Engineer: A methionine near the end of the target lies among several of the antibody's side chains. The target is a HEAT repeat domain-containing protein from Pseudomonas: MESKSDAHVVAALISIGLNEKDSQWAEKACLLLLESERKSIVTAALEALVQLARDHGKLDRNRVMPVLNSVKRRFPSLTSTVAATLDEMAMAA

The starting Fv, numbered sequentially along each chain, is: VH: EVQLVQSGAEVKKPGESLKISCKGSGYIFSESFIGWVRQMPGKGLEWMGIIYPRSSETRYSPSFQGQVTISADKSITTAYLQWSSLKASDTAMYYCARVESFYGPEPEWLWGQGTLVTVSS VL: DIVMTQTPLSSPVTLGQPASISCRSSQSVVNWVGRNTLSWLQQRPGQPPRLLIYEASNRASGVPDRFSGSGAGTDFTLKISRVEAEDVGVYYCMQNVDPLVTFGGGTKVEIK

A model of the two together, with the target as the first chain:
């Protein structure tokens, strides 16, 4: 239940940036959420990152990659999810 | 057992259209990539492009952008490579290749048997 | 594009003798997870390519231990410790840092 609420909050925050066509703001917000200590927020932020890449094209790899490496270290169980995120982002470029 | 089975050899004339296929089995088709590779007679391997069937997104090598179309039909687990108008220089062996992920654990490259396309005037 | 340069172009070898094939990339082929994306393929005459080595040094399933890969950064080597008749063919290095895959030009191994 709390995990579902976290996902809705993350989706809402990212949607605000996308609706304003402020992809740089949305990218920063998404990267900040990926640093959360809550796995559910991080999982939802990974989905949002893919959607950002689809909607706005290429994201800044130099800013994104260190954060994704941090997610993998903090949440080893998300390793395959991070890989899938990168695969989908690579195709959106 | 993971398998890629390609359609049979083709003999065509310049200007004709062609669509060749690569059917995947033994894995979740939508969650792996299918790439296409050209090998002209006596030459090396050339990457043409790739599709991620889950999203239908494609990426082409610059040399092949606009020259071919890569597509997939998830309902029959099949990827396609097609030309709207063949040239004699399209005479080559064409391979499909599957990889589960570019960024996941252990990569698992698997190759189809090849489809020979002969375009002669 | 990452350019992959192979040497030699041709490697005639006496049966039972070693063969060594070099591959150099124009930039690092290590991906974001720290894995080397360098692979070696074997293509026997009339056959599709076959994966031999992945992540620079790991043998694929069913590949004999006379095949070994090494290297890091931008310089890689495939070695065949004792060439057998079945090893005749063309060997390619390949990188897949992302979906824009590139191949080396190939090295033909043949028995002299």
């Amino acid at each position: 239940m709390e995990s579902k609420s976290d996902a809705h909050v993350v989706a809402a925050l990212i949607s605000i940036g996308l609706n304003e066509k402020d992809s740089q703001w949305a990218e920063k917000a998404c990267l900040l959420l990926l640093e959360s200590e809550r796995k559910s927020i991080v999982t939802a932020a990974l989905e949002a990152l893919v959607q950002l890449a689809r909607d706005h094209g290429k994201l800044d790899r130099n800013r994104v990659m260190p954060v994704l490496n941090s997610v993998k270290r903090r949440f080893p169980s998300l390793t395959s999810t991070v890989a899938a995120t990168l695969d989908e982002m690579a195709m959106a470029a | 057992e993971v398998q890629l089975v390609q359609s049979g050899a083709e003999v065509k004339k310049p200007g004709e259209s062609l669509k060749i296929s690569c059917k995947g089995s033994g894995y979740i088709f939508s969650e792996s990539f299918i790439g296409w590779v050209r090998q002209m007679p006596g030459k090396g391997l050339e990457w043409m492009g790739i599709i991620y069937p889950r999203s239908s997104e494609t990426r082409y090598s610059p040399s092949f952008q606009g020259q071919v179309t890569i597509s997939a039909d998830k309902s029959i687990t099949t990827a396609y490579l097609q030309w709207s108008s063949l040239k004699a220089s399209d005479t080559a062996m064409y391979y499909c290749a599957r990889v589960e992920s570019f960024y996941g654990p252990e990569p698992e490259w698997l190759w189809g048997q090849g489809t020979l396309v002969t375009v002669s005037s | 594009d990452i350019v992959m340069t192979q040497t030699p172009l041709s490697s005639p070898v006496t049966l039972g003798q070693p063969a060594s094939i070099s591959c150099r990339s124009s930039q690092s082929v290590v991906n974001w997870v720290g894995r080397n994306t360098l692979s070696w393929l074997q293509q026997r005459p009339g056959q599709p390519p076959r994966l031999l080595i992945y992540e620079a040094s790991n043998r694929a399933s069913g590949v004999p231990d006379r095949f070994s890969g090494s290297g890091a950064g931008t310089d890689f080597t495939l070695k065949i410790s004792r060439v057998e008749a079945e090893d005749v063919g063309v060997y390619y290095c390949m990188q897949n840092v992302d979906p824009l895959v590139t191949f080396g030009g190939g090295t033909k191994v043949e028995i002299k």

Analyst: That methionine is target M91. All structures and binding changes here come from computational prediction, with nothing measured in a lab.

Engineer: Take Y to T at heavy position 52 with S to R at heavy position 101. The tyrosine rests against target E88 and M91, and the serine hydrogen-bonds to target D87. Does predicted binding go down?

Analyst: Yes, sharply, and no reliable pose emerges. Lost aromatic packing or crowding near D87 could each be responsible.

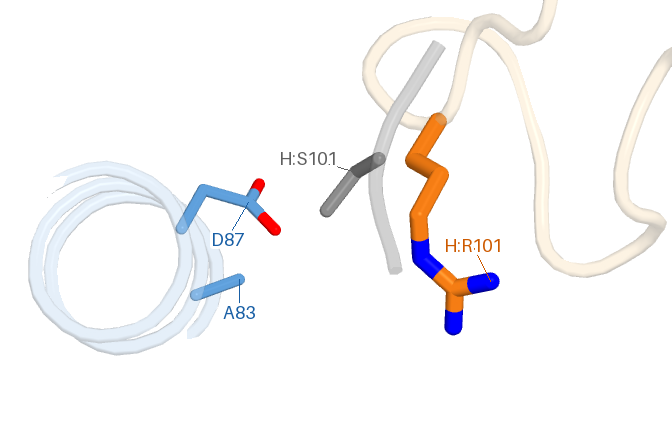
S to R at heavy position 101 is overlaid on the parent's pose, with the old side chain gray, the new one orange, and target A83 and D87 blue. Dashes in these pictures mark polar contacts in a single prediction; the text counts only contacts that most of the models share.

Engineer: Heavy F33 contacts target D87 and M91, while light W32 lies against target M65 and L86. Should I expect a boost from F to R at heavy position 33 plus W to I at light position 32?

Analyst: No, expect a steep decline, with the placement uncertain. Removing both rings probably strips away hydrophobic contact.

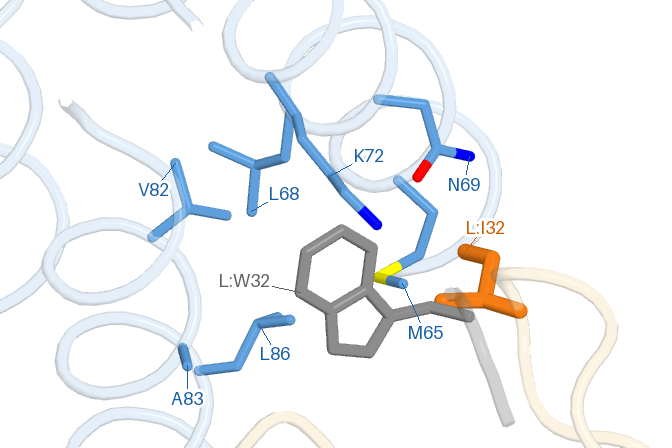
W to I at light position 32 is overlaid on the parent's pose near target M65 and L86.

Engineer: Heavy R59 touches target M91 and hydrogen-bonds to the backbone of target A90. Is R to I at position 59 neutral?

Analyst: No, it is predicted to be very detrimental. The pose is unresolved, but isoleucine's side chain cannot make that hydrogen bond, which may explain the loss.

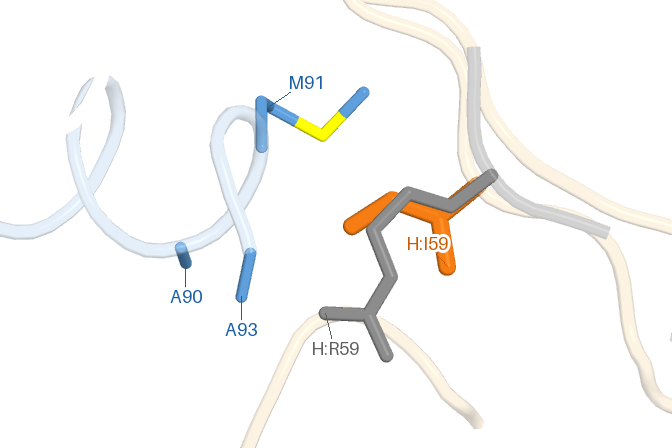
R to I at heavy position 59 is overlaid on the parent's pose beside target A90, M91 and A93.

Engineer: Light D98 has no consistent target contact. Does binding fall after D to Y at position 98?

Analyst: Yes, modelled binding falls a long way, leaving no dependable pose. The contacts don't explain it, though a bulky ring might disturb neighbouring light P99, which meets target A90 and M91.

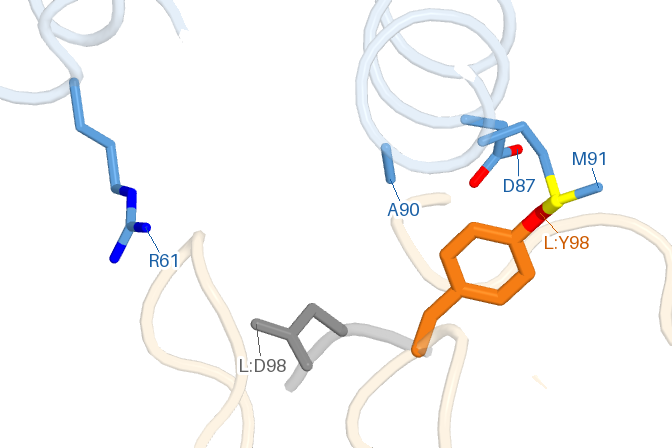
D to Y at light position 98 appears with target R61, D87, A90 and M91.

Engineer: Should F to L at heavy position 33 with S to A at heavy position 101 help? Both old residues meet target D87, and the phenylalanine also meets M91.

Analyst: No, expect a large drop and no trustworthy pose. The missing ring, the missing hydroxyl or both may be the cause.

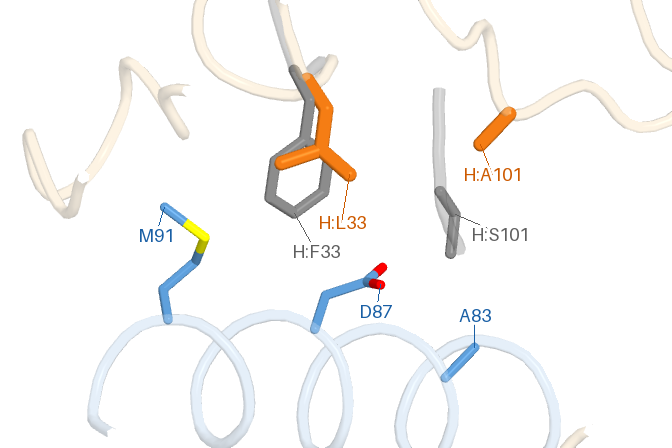
F to L at heavy position 33 and S to A at heavy position 101 are overlaid on the parent's pose near target D87 and M91.

Engineer: Is W to R at light position 32 neutral, given the tryptophan's contact with target M65 and L86?

Analyst: No, the prediction is worse, and the placement is unclear. A charged group probably suits that greasy patch less than a broad ring does.

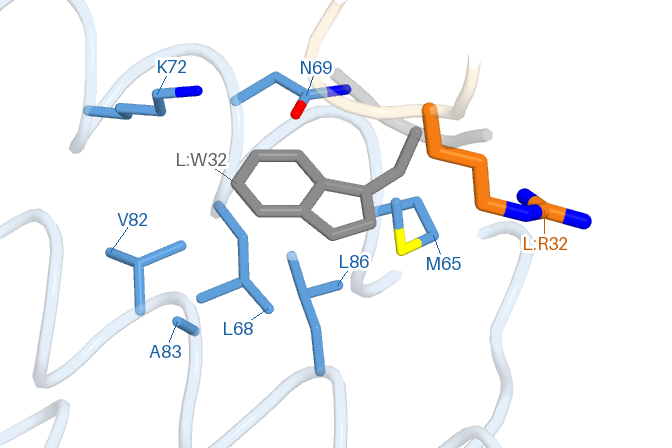
W to R at light position 32 appears near target M65 and L86.

Engineer: Heavy E57 leans on target M91. Does binding go down with E to R at position 57?

Analyst: No, predicted binding goes up instead, and this variant becomes the parent. Heavy R57 lies against target R54 despite their shared charge. Arginines can stack their flat guanidinium groups, which may offset the repulsion.

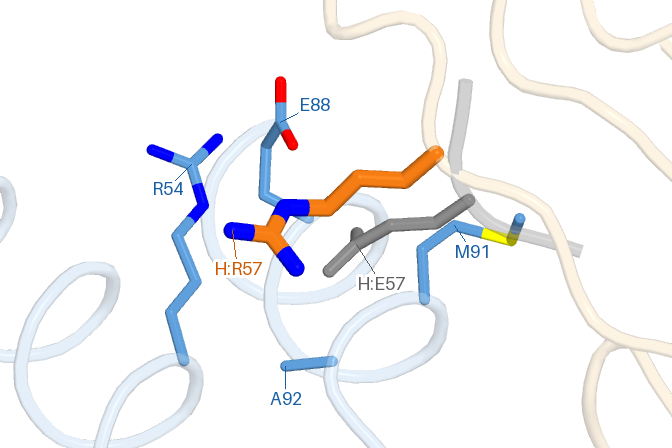
E to R at heavy position 57 appears with target R54, E88 and M91.

Engineer: On this parent, should I expect a gain from F to R at heavy position 33 alone, replacing the ring against target D87 and M91?

Analyst: No, expect a decline. The antibody sits differently, with heavy R33 hydrogen-bonding to target Q51 near the positive target R54. The ring likely helps hold the original orientation.

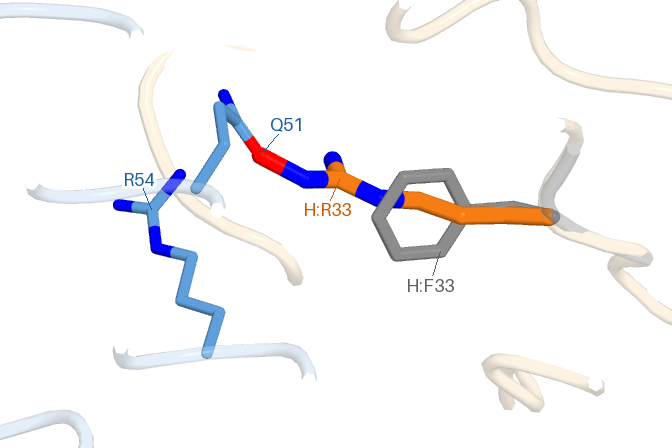
F to R at heavy position 33 appears near target Q51 and R54, with the parent overlaid on the new pose.

Engineer: Is S to N at heavy position 101 neutral? The serine hydrogen-bonds to target D87, and asparagine is polar too.

Analyst: No, it is computed to be detrimental. The asparagine only grazes D87, and heavy Y103 loses its packing there, although light V33 gains contact with target M65. A small hydroxyl seems to fit better.

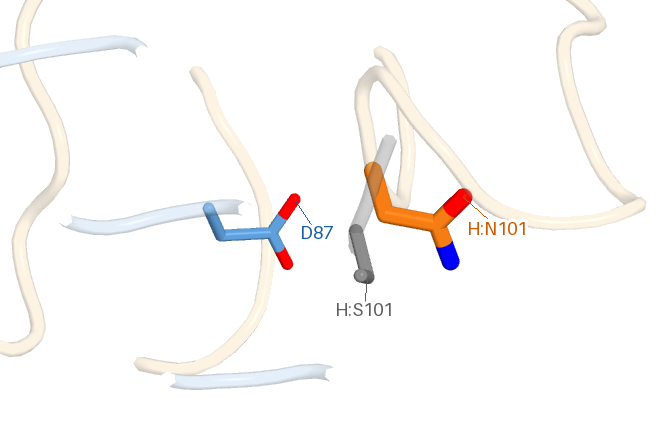
S to N at heavy position 101 appears beside target D87.

Engineer: Heavy S55 only brushes target R54 and E88. Does S to I at position 55 lower binding?

Analyst: No, predicted binding stays about level, and the parent is kept. The isoleucine rests on E88 and heavy R57 reaches target M91, but heavy R59 leaves target A93. These shifts may cancel.

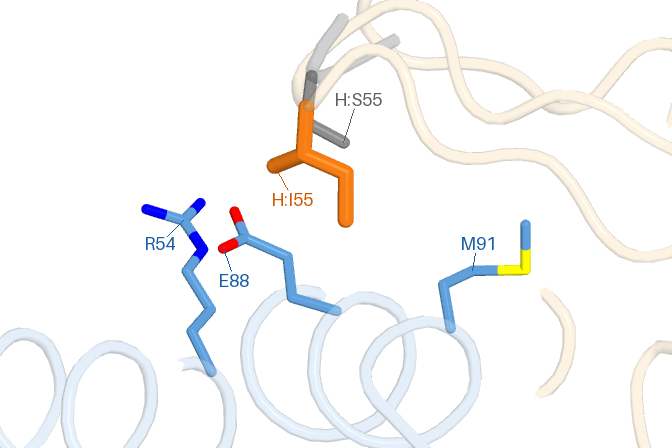
S to I at heavy position 55 appears with target R54, E88 and M91.

Engineer: Light G34 makes no lasting target contact. Should G to D at position 34 boost binding?

Analyst: Yes, a boost is predicted, and this becomes the parent. The aspartate forms a salt bridge with target R61, probably adding an anchor where glycine has no side chain to offer.

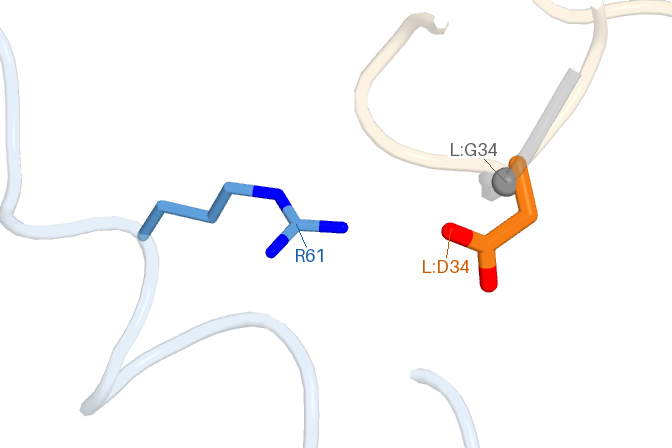
G to D at light position 34 appears beside target R61.

Engineer: Heavy R54 has a salt bridge to target E88. Is R to A at heavy position 54 neutral?

Analyst: No, modelled binding weakens. Alanine scarcely reaches target R54 or E88. Heavy R57 trades packing against target R54 for a hydrogen bond to its backbone, and light W32 loses a backbone hydrogen bond to target R61. Those rearrangements may matter as much as the bridge.

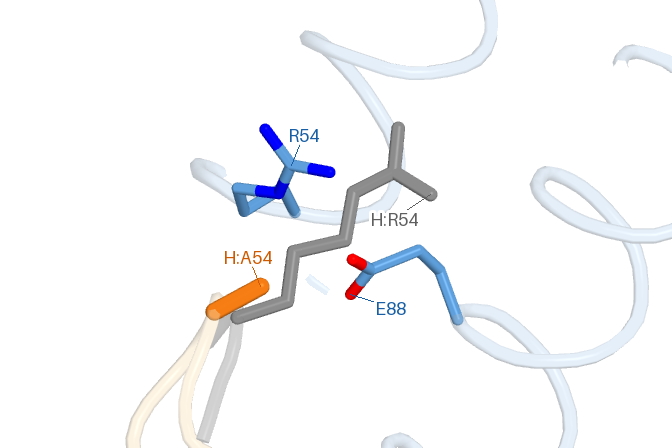
R to A at heavy position 54 appears near target R54 and E88, with the parent overlaid on the new pose.

Engineer: Light N31 just skims target R61. Does binding drop after N to V at position 31?

Analyst: Yes, the predicted drop is large. Valine makes no stable contact. Heavy Y103 gains a backbone hydrogen bond to target D87, but heavy Y52 loses contact there and heavy S55 loses a hydrogen bond to target E88. Such distant effects suggest that the asparagine shapes its loop and helps seat the antibody.

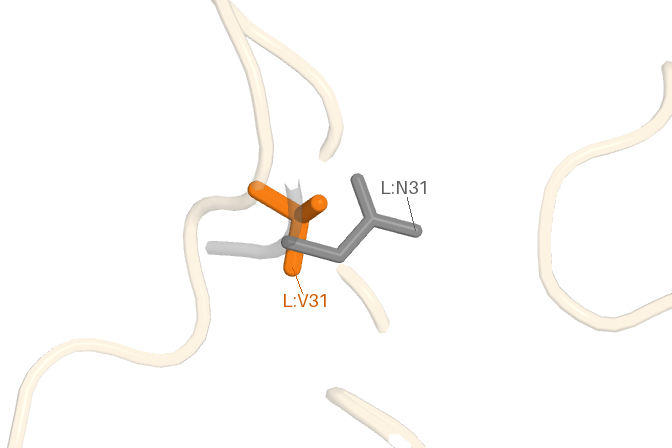
N to V at light position 31 appears with no target residue close enough to draw.

Engineer: Heavy R57 now contacts target R54 and M91. Should I expect R to K at position 57 to help?

Analyst: No, expect weaker binding. Lysine keeps M91 and hydrogen-bonds to the backbone of target R54, but light W32 and D34 lose their polar links to target R61. Positive charge alone is apparently not enough.

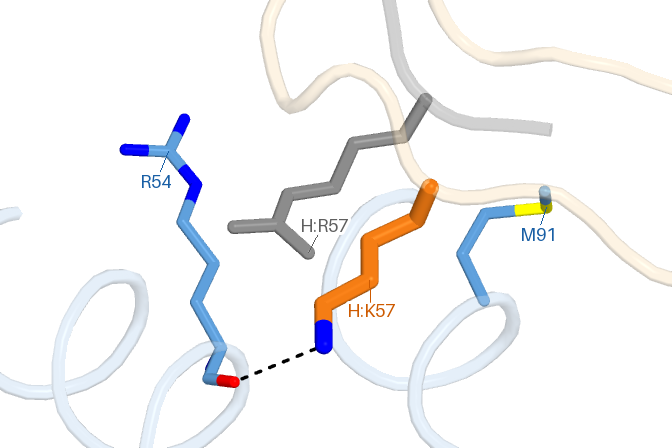
R to K at heavy position 57 appears with target R54 and M91.

Engineer: Is Y to R at heavy position 52 with D to T at light position 98 neutral? The tyrosine covers target D87, E88 and M91, while the aspartate has no regular partner.

Analyst: Yes, roughly neutral in the prediction, so the parent stays. Heavy R52 forms a salt bridge with E88 and hydrogen-bonds to the backbone of target A84. Heavy R54 loses its own bridge to E88 and heavy Y103 leaves target A90, so it looks like an even trade.

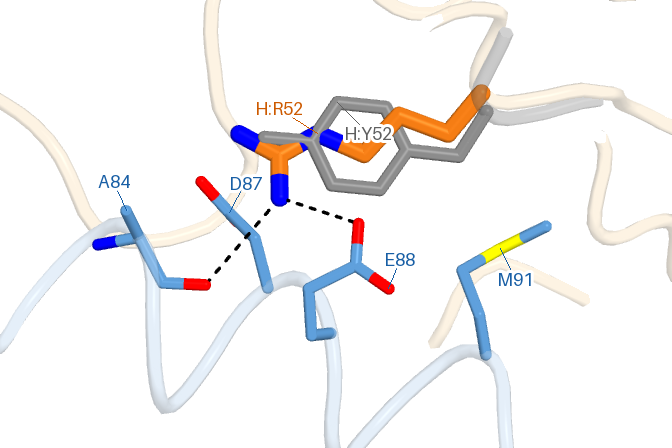
Y to R at heavy position 52 appears with target A84, D87, E88 and M91.

Engineer: Does binding go down with R to A at heavy position 54 plus S to D at heavy position 55? The old residues hold target E88 by a salt bridge and a hydrogen bond, respectively.

Analyst: Yes, computed binding plunges, with no credible pose. The alanine alone costs less, so the aspartate probably adds harm by repelling E88.

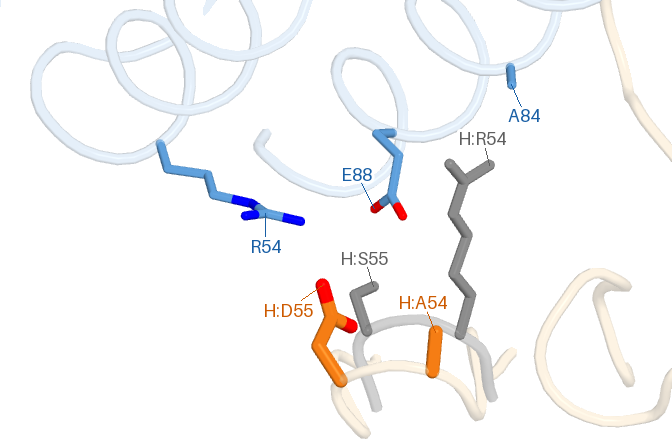
R to A at heavy position 54 and S to D at heavy position 55 are overlaid on the parent's pose near target R54, A84 and E88.

Engineer: Should I expect a boost from P to L at heavy position 53 with E to N at heavy position 106? Neither old residue touches the target consistently.

Analyst: Yes, a boost is predicted, and both are carried forward. Neither new residue makes steady contact, while heavy R54 loses its bridge to target E88 and heavy Y103 leaves target A90. The contacts don't explain the gain, and neither change can be credited alone.

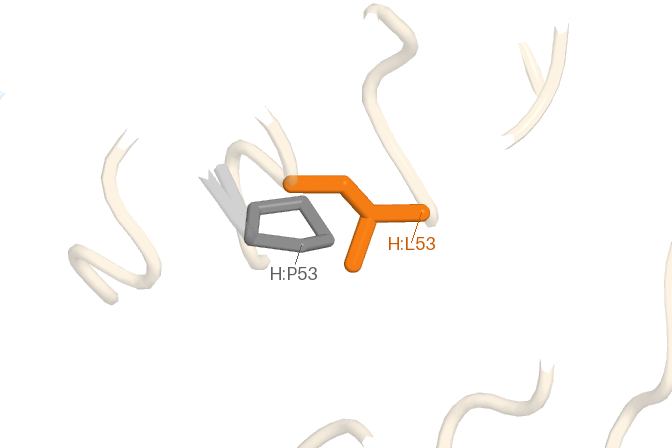
P to L at heavy position 53 appears with no target residue close enough to draw.

Engineer: Which variant ranks highest overall?

Analyst: That one, with a confidently modelled interface and far better predicted binding than the start. It carries heavy L53, R57 and N106, plus light D34: VH: EVQLVQSGAEVKKPGESLKISCKGSGYIFSESFIGWVRQMPGKGLEWMGIIYLRSSRTRYSPSFQGQVTISADKSITTAYLQWSSLKASDTAMYYCARVESFYGPNPEWLWGQGTLVTVSS VL: DIVMTQTPLSSPVTLGQPASISCRSSQSVVNWVDRNTLSWLQQRPGQPPRLLIYEASNRASGVPDRFSGSGAGTDFTLKISRVEAEDVGVYYCMQNVDPLVTFGGGTKVEIK

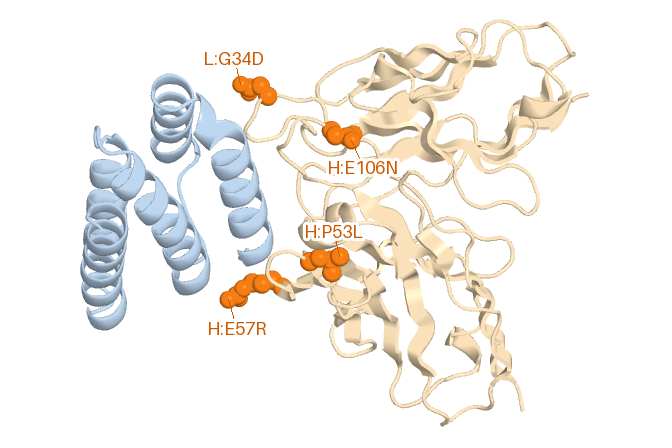
The whole final complex shows the target in pale blue, the antibody in pale orange, and side chains that differ from the start as orange spheres.

Engineer: So what does this target want from a binder?

Analyst: The predictions favor hydrophobic packing around target M91, supplied by heavy F33, I50 and Y52 and light P99, and a broad ring, light W32, over target M65 and L86. Target D87 takes hydrogen bonds from small heavy S101 and the backbones of heavy F102 and Y103. Arginine is favored at heavy position 57 against target R54, at heavy position 59 by the backbone of target A90, and over alanine at heavy position 54. Acidic light D34 suits target R61.

The predictions argue against arginine in place of heavy F33 or light W32, a larger residue at heavy position 101, and probably an acid beside target E88. They also disfavor valine at light position 31 and tyrosine at light position 98, so a residue with little target contact is not necessarily free to change.